# Side-chain changes in a minibinder for WtpC

The starting design is an 81-residue helical minibinder that lays its last helix across its target, the molybdate/tungstate import ATP-binding protein WtpC. All structures and binding effects here are computed, not measured, and may be mistaken.

Target sequence: MLEIRDVHKSFGKQKVLNGVSLKVSPGELQVLIGLNGSGKTTLLKILTGLLEPDKGKVQIGGRDVTQLPPEERYIGYVPQHTALFSHLTVKENILYSLHHGRGSEETFRHMVDLLALEPYLGRKPGELSGGYRSRVALARALTSTPKAMLLDEPITEVDRAKKEHILPLFRSVLVEMNIPVLYITHDPWEAEQIGTSFSIMKDGNVTRINSPAEAFAIVREQALCDGE

Starting binder: MITIEDLEKFDTSEELMDFVMKVVDEKYKEDFKDIAKDMKDVNYKKDKEKIVRIIAKGLNGEISVLTLIDMLQMTAALANN

That helix, the binder's fifth, runs from the target's Phe85, Tyr96 and His100, past Pro70 and Glu71, to a largely nonpolar patch of Leu44, Thr48, Leu50 and Tyr77. Acidic residues on the binder's third helix meet the target loop bearing Ser86 and His87, while its fourth helix supplies salt bridges.

1. How does p.Ile69Pro alter the way the binder recognises the target? Predicted recognition worsens. Ile69, in the fifth helix, rests against the target's Phe85 and Tyr96, whereas the proline variant cannot be placed reliably. Proline lacks the backbone hydrogen that a helix needs, so it probably distorts the main binding element. Isoleucine stays.

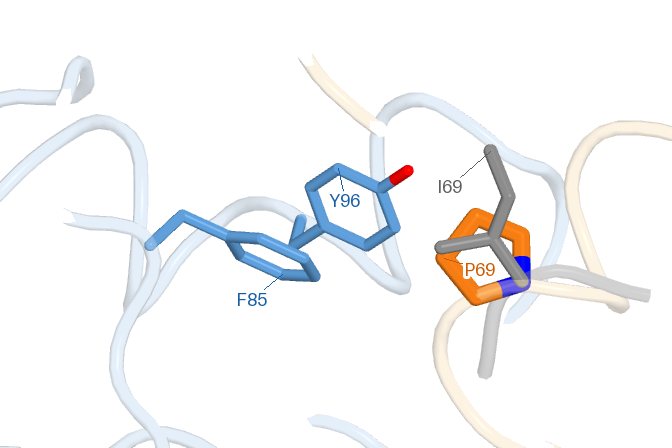
The p.Ile69Pro change, with the old side chain in gray, the new one in orange and the target's Phe85 and Tyr96 in blue. Throughout, dashed lines are the polar contacts of just the one model drawn; the text goes by what most predictions agree on, which may be fewer bonds.

2. Will p.Glu30Asp let the binder engage the target more strongly? No, it is predicted to bind about as strongly. Both acids, on the third helix, lie against the target's His87, so the extra reach of glutamate seems unnecessary. The change is not kept.

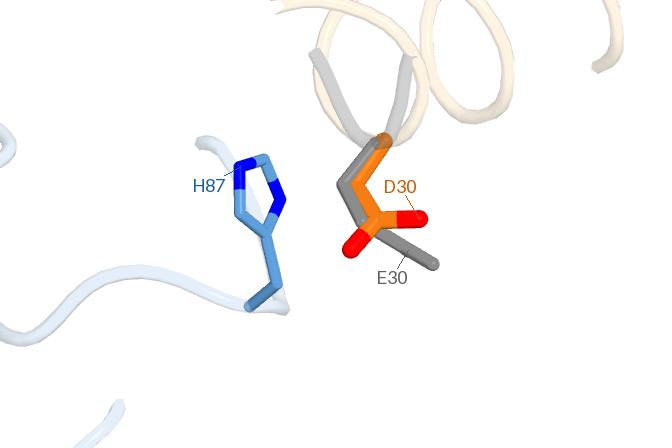
The p.Glu30Asp change beside the target's His87.

3. Does the p.Ile69Phe variant hold on to the target more tightly? In the prediction, yes, and it becomes the best design so far. The ring only grazes the target's Tyr96 and gives up isoleucine's contact with Phe85. Elsewhere, binder Ile35 reaches target Phe85 and binder Asn81 reaches target Thr41, while the binder loses Asp34's hydrogen bond to target His87 and Asp70's contact with target His100. This mixed exchange does not clearly explain the gain.

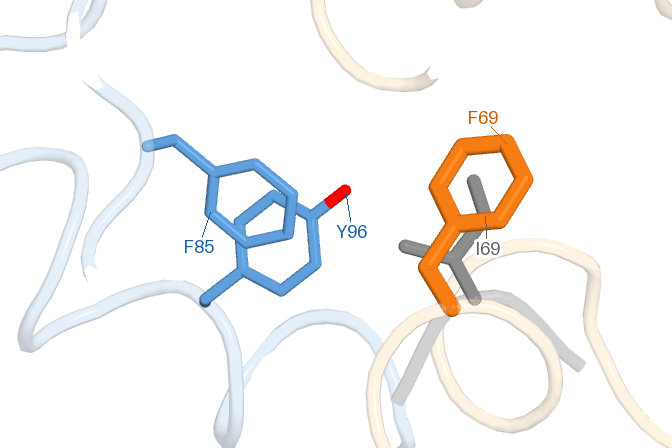
The p.Ile69Phe change with the target's Phe85 and Tyr96.

4. What effect does p.Leu78Phe have on binding? An unfavourable one: modelled binding suffers. Near the end of the fifth helix, Leu78 nestles among the target's Leu44, Lys45, Thr48, Leu50 and Tyr77. Phenylalanine trades Thr48 for Thr41, which binder Asn81 stops touching, and binder Ile63 meets target Glu71. The rigid ring may fit this patch less comfortably, and leucine is retained.

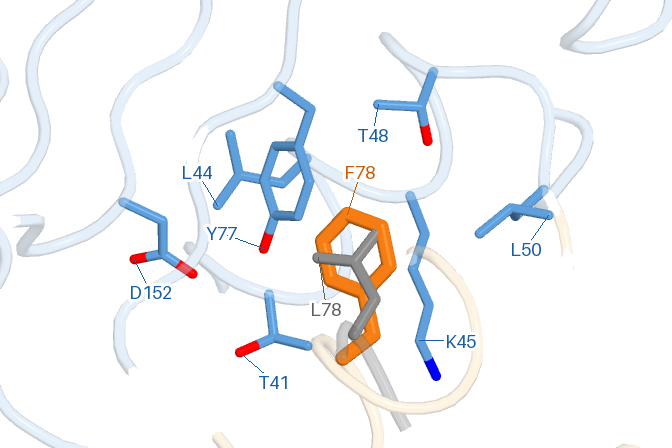
The p.Leu78Phe change amid target residues including Thr41, Leu44, Thr48 and Tyr77.

5. How does p.Met74Val affect the thermodynamic favourability of binding? It is predicted to fall sharply. Met74 extends from the fifth helix to the target's Thr48, Leu50, Pro70 and Tyr77; with valine, no trustworthy bound arrangement emerges. A short side chain that branches next to the backbone probably cannot span the gap, and it also suits a helix less well. Methionine stays.

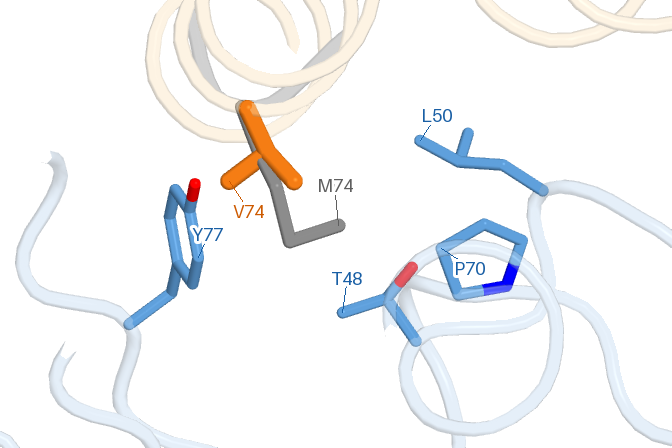
The p.Met74Val change with the target's Thr48, Leu50, Pro70 and Tyr77.

6. Does the p.Ala77Val variant outperform the best design so far? No, its computed binding is far worse, and it is dropped. Ala77, also on the fifth helix, sits against the target's Pro79. The variant's position on the target is uncertain, but a plausible reading is that the helix comes too close here to accommodate valine's extra methyl groups.

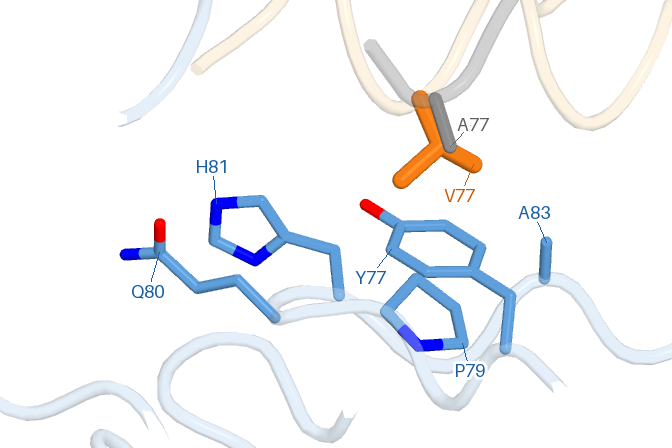
The p.Ala77Val change near the target's Tyr77, Pro79, Gln80, His81 and Ala83.

7. What does p.Met74Gln do to recognition of the target? Predicted recognition is essentially unchanged. Glutamine still touches the target's Thr48 and Tyr77, though no longer Leu50 or Pro70. Set beside the valine result, this suggests that length and flexibility matter more here than a wholly nonpolar side chain. Met74 is carried forward.

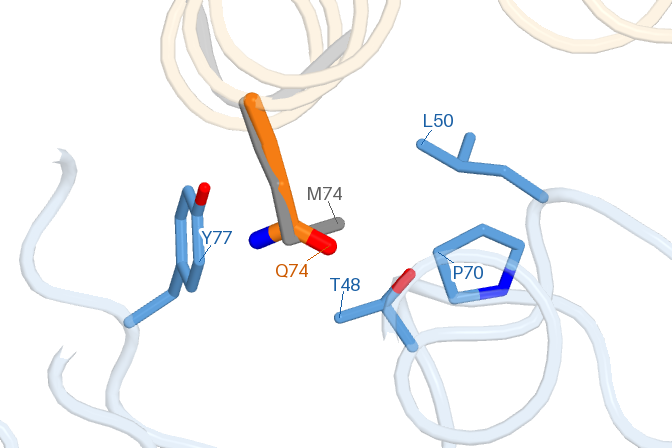
The p.Met74Gln change facing the target's Thr48, Leu50, Pro70 and Tyr77.

8. Will p.Met71Val make the binder engage more strongly? Yes, much more strongly by prediction, and it joins Phe69 in the best design so far. Both side chains reach from the fifth helix to the target's Pro70 and Glu71, so the contacts alone do not explain the gain. Perhaps compact valine fills the same space with less crowding and less flexibility to lose on binding.

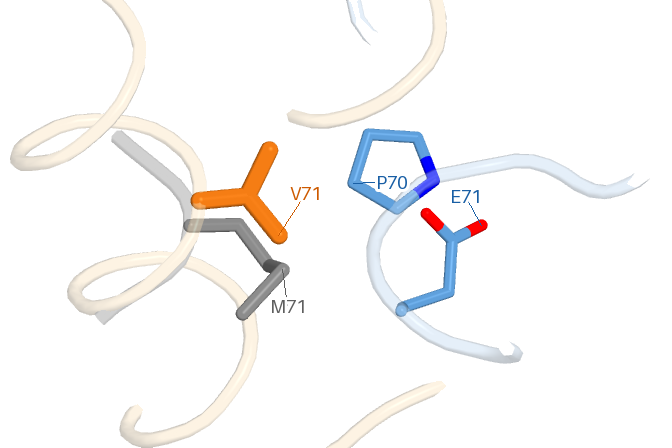
The p.Met71Val change against the target's Pro70 and Glu71.

9. Does the p.Asp38Ile variant grip the target more tightly? The prediction says yes. On the third helix, Asp38 merely brushes the target's Ala83, while isoleucine settles against it, plausibly a better partner for a methyl group than a charge is. Binder Asp34, Ile63 and Val65 gain contacts with target Ser86, Glu71 and Tyr96 respectively, as binder Ile35, Leu66 and Phe69 leave target Phe85, His99 and Tyr96. The change is kept.

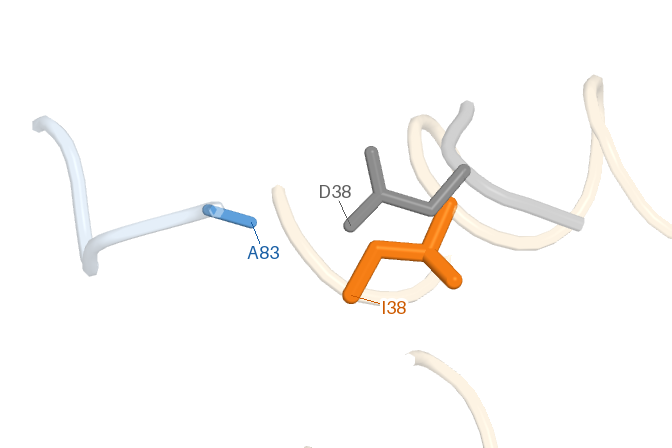
The p.Asp38Ile change next to the target's Ala83.

10. What is the effect of p.Asn80Trp on binding? It is neutral in the model. Neither residue makes lasting contact with the target from the binder's tail, so the large ring apparently finds no surface to cover. Asparagine stays.

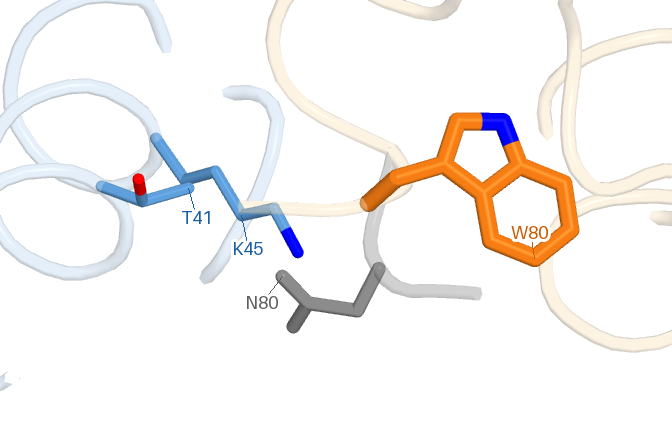
The p.Asn80Trp change with the target's Thr41 and Lys45.

11. Does p.Lys57Met shift how energetically favourable binding is? No appreciable shift is predicted. Lys57, on the fourth helix, forms a salt bridge with the target's Glu71, and methionine leans on that same residue without a charge. The new packing may offset the lost pairing. Lysine remains.

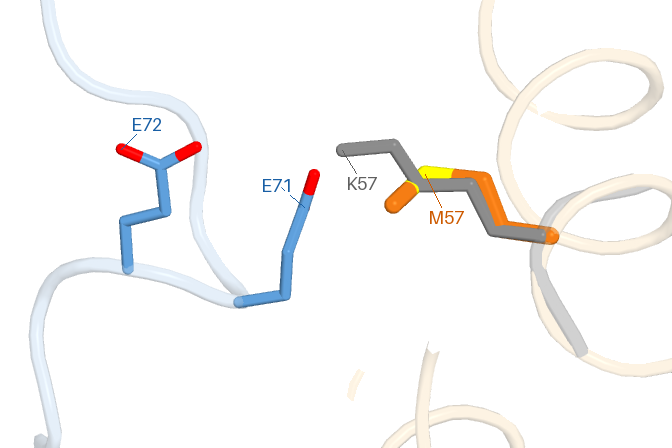
The p.Lys57Met change near the target's Glu71 and Glu72.

12. Does the p.Thr75Tyr variant bind better than the best design so far? No, they are expected to perform alike. Tyrosine turns a glancing contact from the fifth helix to the target's Leu50 into a fuller one, and binder Met74 and Leu78 also meet that leucine. Covering it more thoroughly seems to add little, so threonine stays.

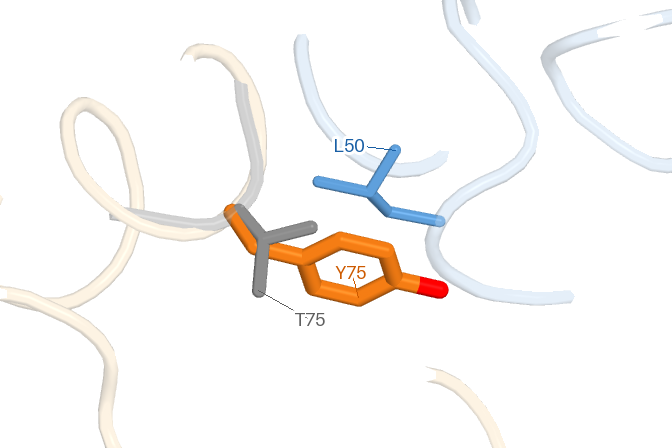
The p.Thr75Tyr change beside the target's Leu50.

13. How does p.Asp34Glu alter recognition? As modelled, hardly at all. From the third helix, either acid hydrogen-bonds to the backbone and side chain of the target's Ser86 and touches Phe85, although glutamate's packing moves from Ser86 to Leu84. The preserved hydrogen bonds may explain the tie. Aspartate is retained.

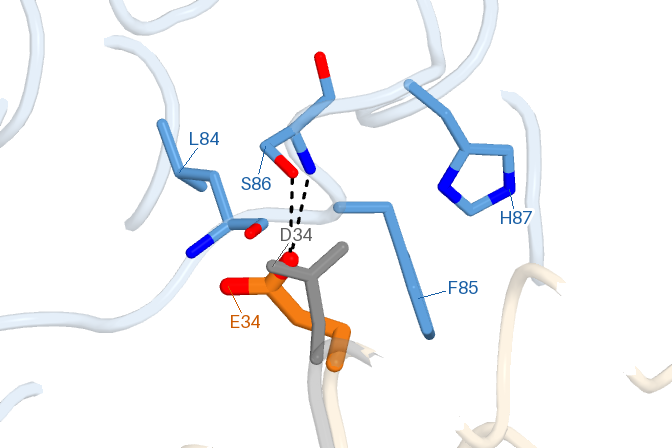
The p.Asp34Glu change along the target's Leu84, Phe85, Ser86 and His87.

14. Will p.Arg53Gly strengthen engagement with the target? No, predicted strength is about the same. Removing this fourth-helix side chain erases a salt bridge to the target's Glu71 and leaves no stable contact in its place. The bridge may be worth little because water competes for both charges. Arginine stays.

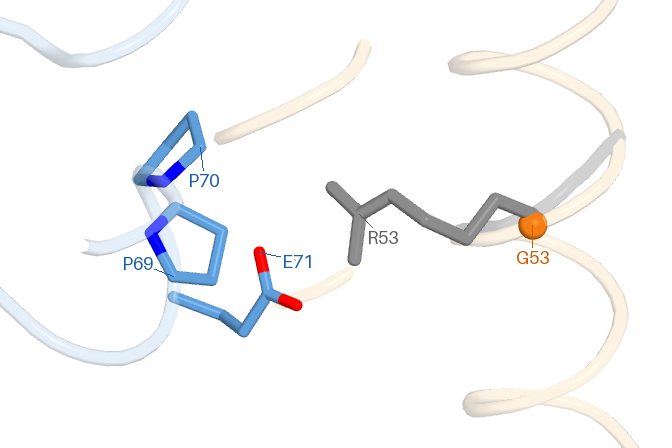
The p.Arg53Gly change with the target's Pro69, Pro70 and Glu71.

15. Does the p.Glu62Asp variant hold on more firmly? Seemingly not; its computed grip stays similar. This position lies in the binder loop before the fifth helix, where neither acid consistently reaches the target, so shortening it presumably leaves the interface alone. The change is set aside.

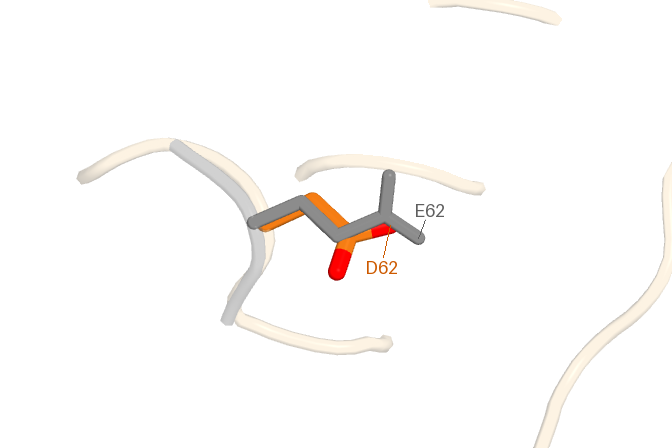
The p.Glu62Asp change, with no target residue near enough to show.

16. How does binding respond to p.Phe69Met? It is predicted to be about unaltered. In the best design so far, Phe69 now lies against the target's Ala83, Leu84 and Phe85, and methionine keeps Ala83 and Phe85. Both reach further than the original isoleucine, which hints that nonpolar reach counts for more than an aromatic ring. Phenylalanine is kept.

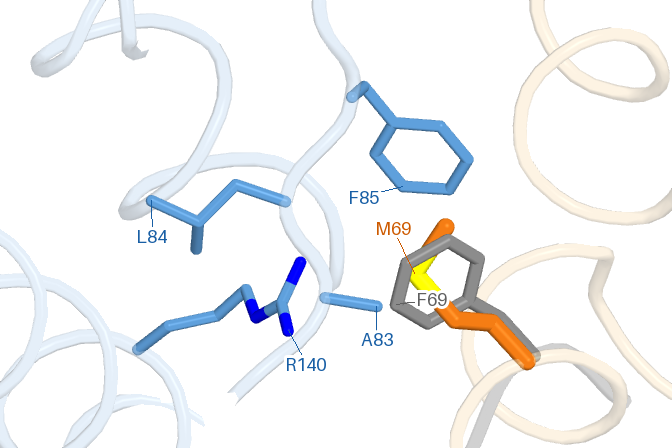
The p.Phe69Met change among the target's Ala83, Leu84, Phe85 and Arg140.

17. How is the favourability of binding affected by p.Arg53Ser? By calculation, it is largely unaffected. Like glycine, serine gives up the salt bridge to the target's Glu71 and finds no steady replacement, again suggesting that this pairing is dispensable. Arginine remains.

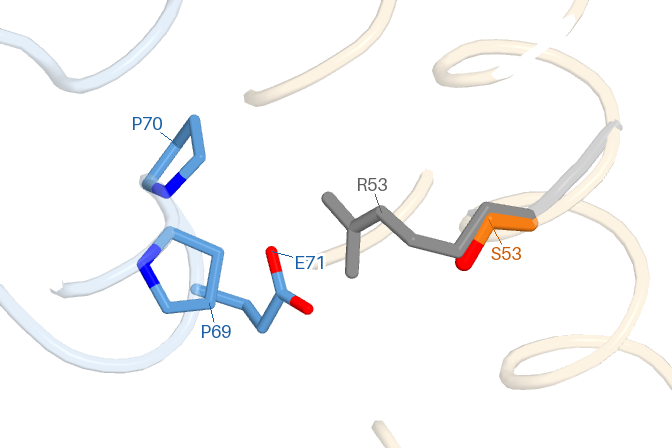
The p.Arg53Ser change near the target's Pro69, Pro70 and Glu71.

18. Does the p.Ser64Thr variant outperform the best design so far? No, their predicted binding is alike. Just ahead of the fifth helix, both residues rest against the target's His100, and threonine's added methyl group finds no new partner. Serine stays.

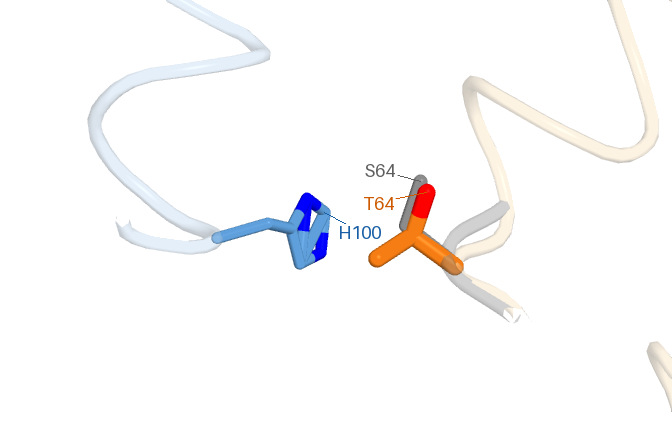
The p.Ser64Thr change beside the target's His100.

The best design overall carries p.Asp38Ile/p.Ile69Phe/p.Met71Val. It has a confidently modelled interface and is predicted to bind far better than the start.

Final binder: MITIEDLEKFDTSEELMDFVMKVVDEKYKEDFKDIAKIMKDVNYKKDKEKIVRIIAKGLNGEISVLTLFDVLQMTAALANN

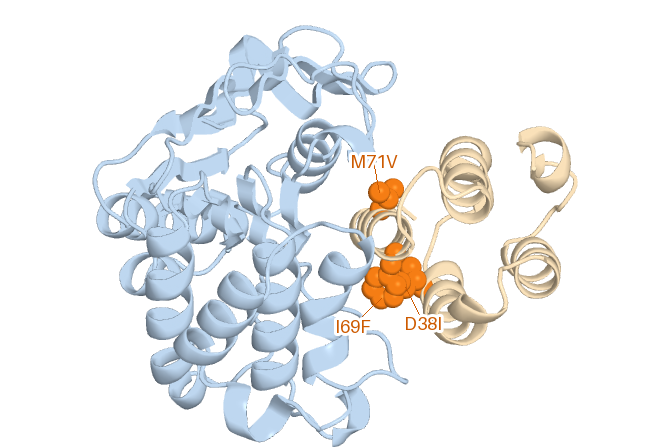
The whole final complex, with the target in pale blue, the binder in pale orange and the side chains that differ from the start as orange spheres.

So what does WtpC want from a binder? The predictions favour a closely fitted fifth helix with side chains sized to their sites. That means phenylalanine or methionine at binder position 69 against the target's Ala83 and Phe85, and compact valine at 71 against the target's Pro70 and Glu71. Facing the patch around the target's Tyr77, they favour long, flexible methionine or glutamine at binder position 74, small alanine at 77 and leucine at 78. On the third helix, nonpolar isoleucine at 38 suits the target's Ala83, and either acid serves at 30 and 34.

The changes they disfavour all fall in the fifth helix: proline at 69, valine at 74 or 77, and phenylalanine at 78. Added bulk at binder positions 75 or 80 brings no expected benefit, and the salt bridge from either 53 or 57 can be given up singly at little predicted cost.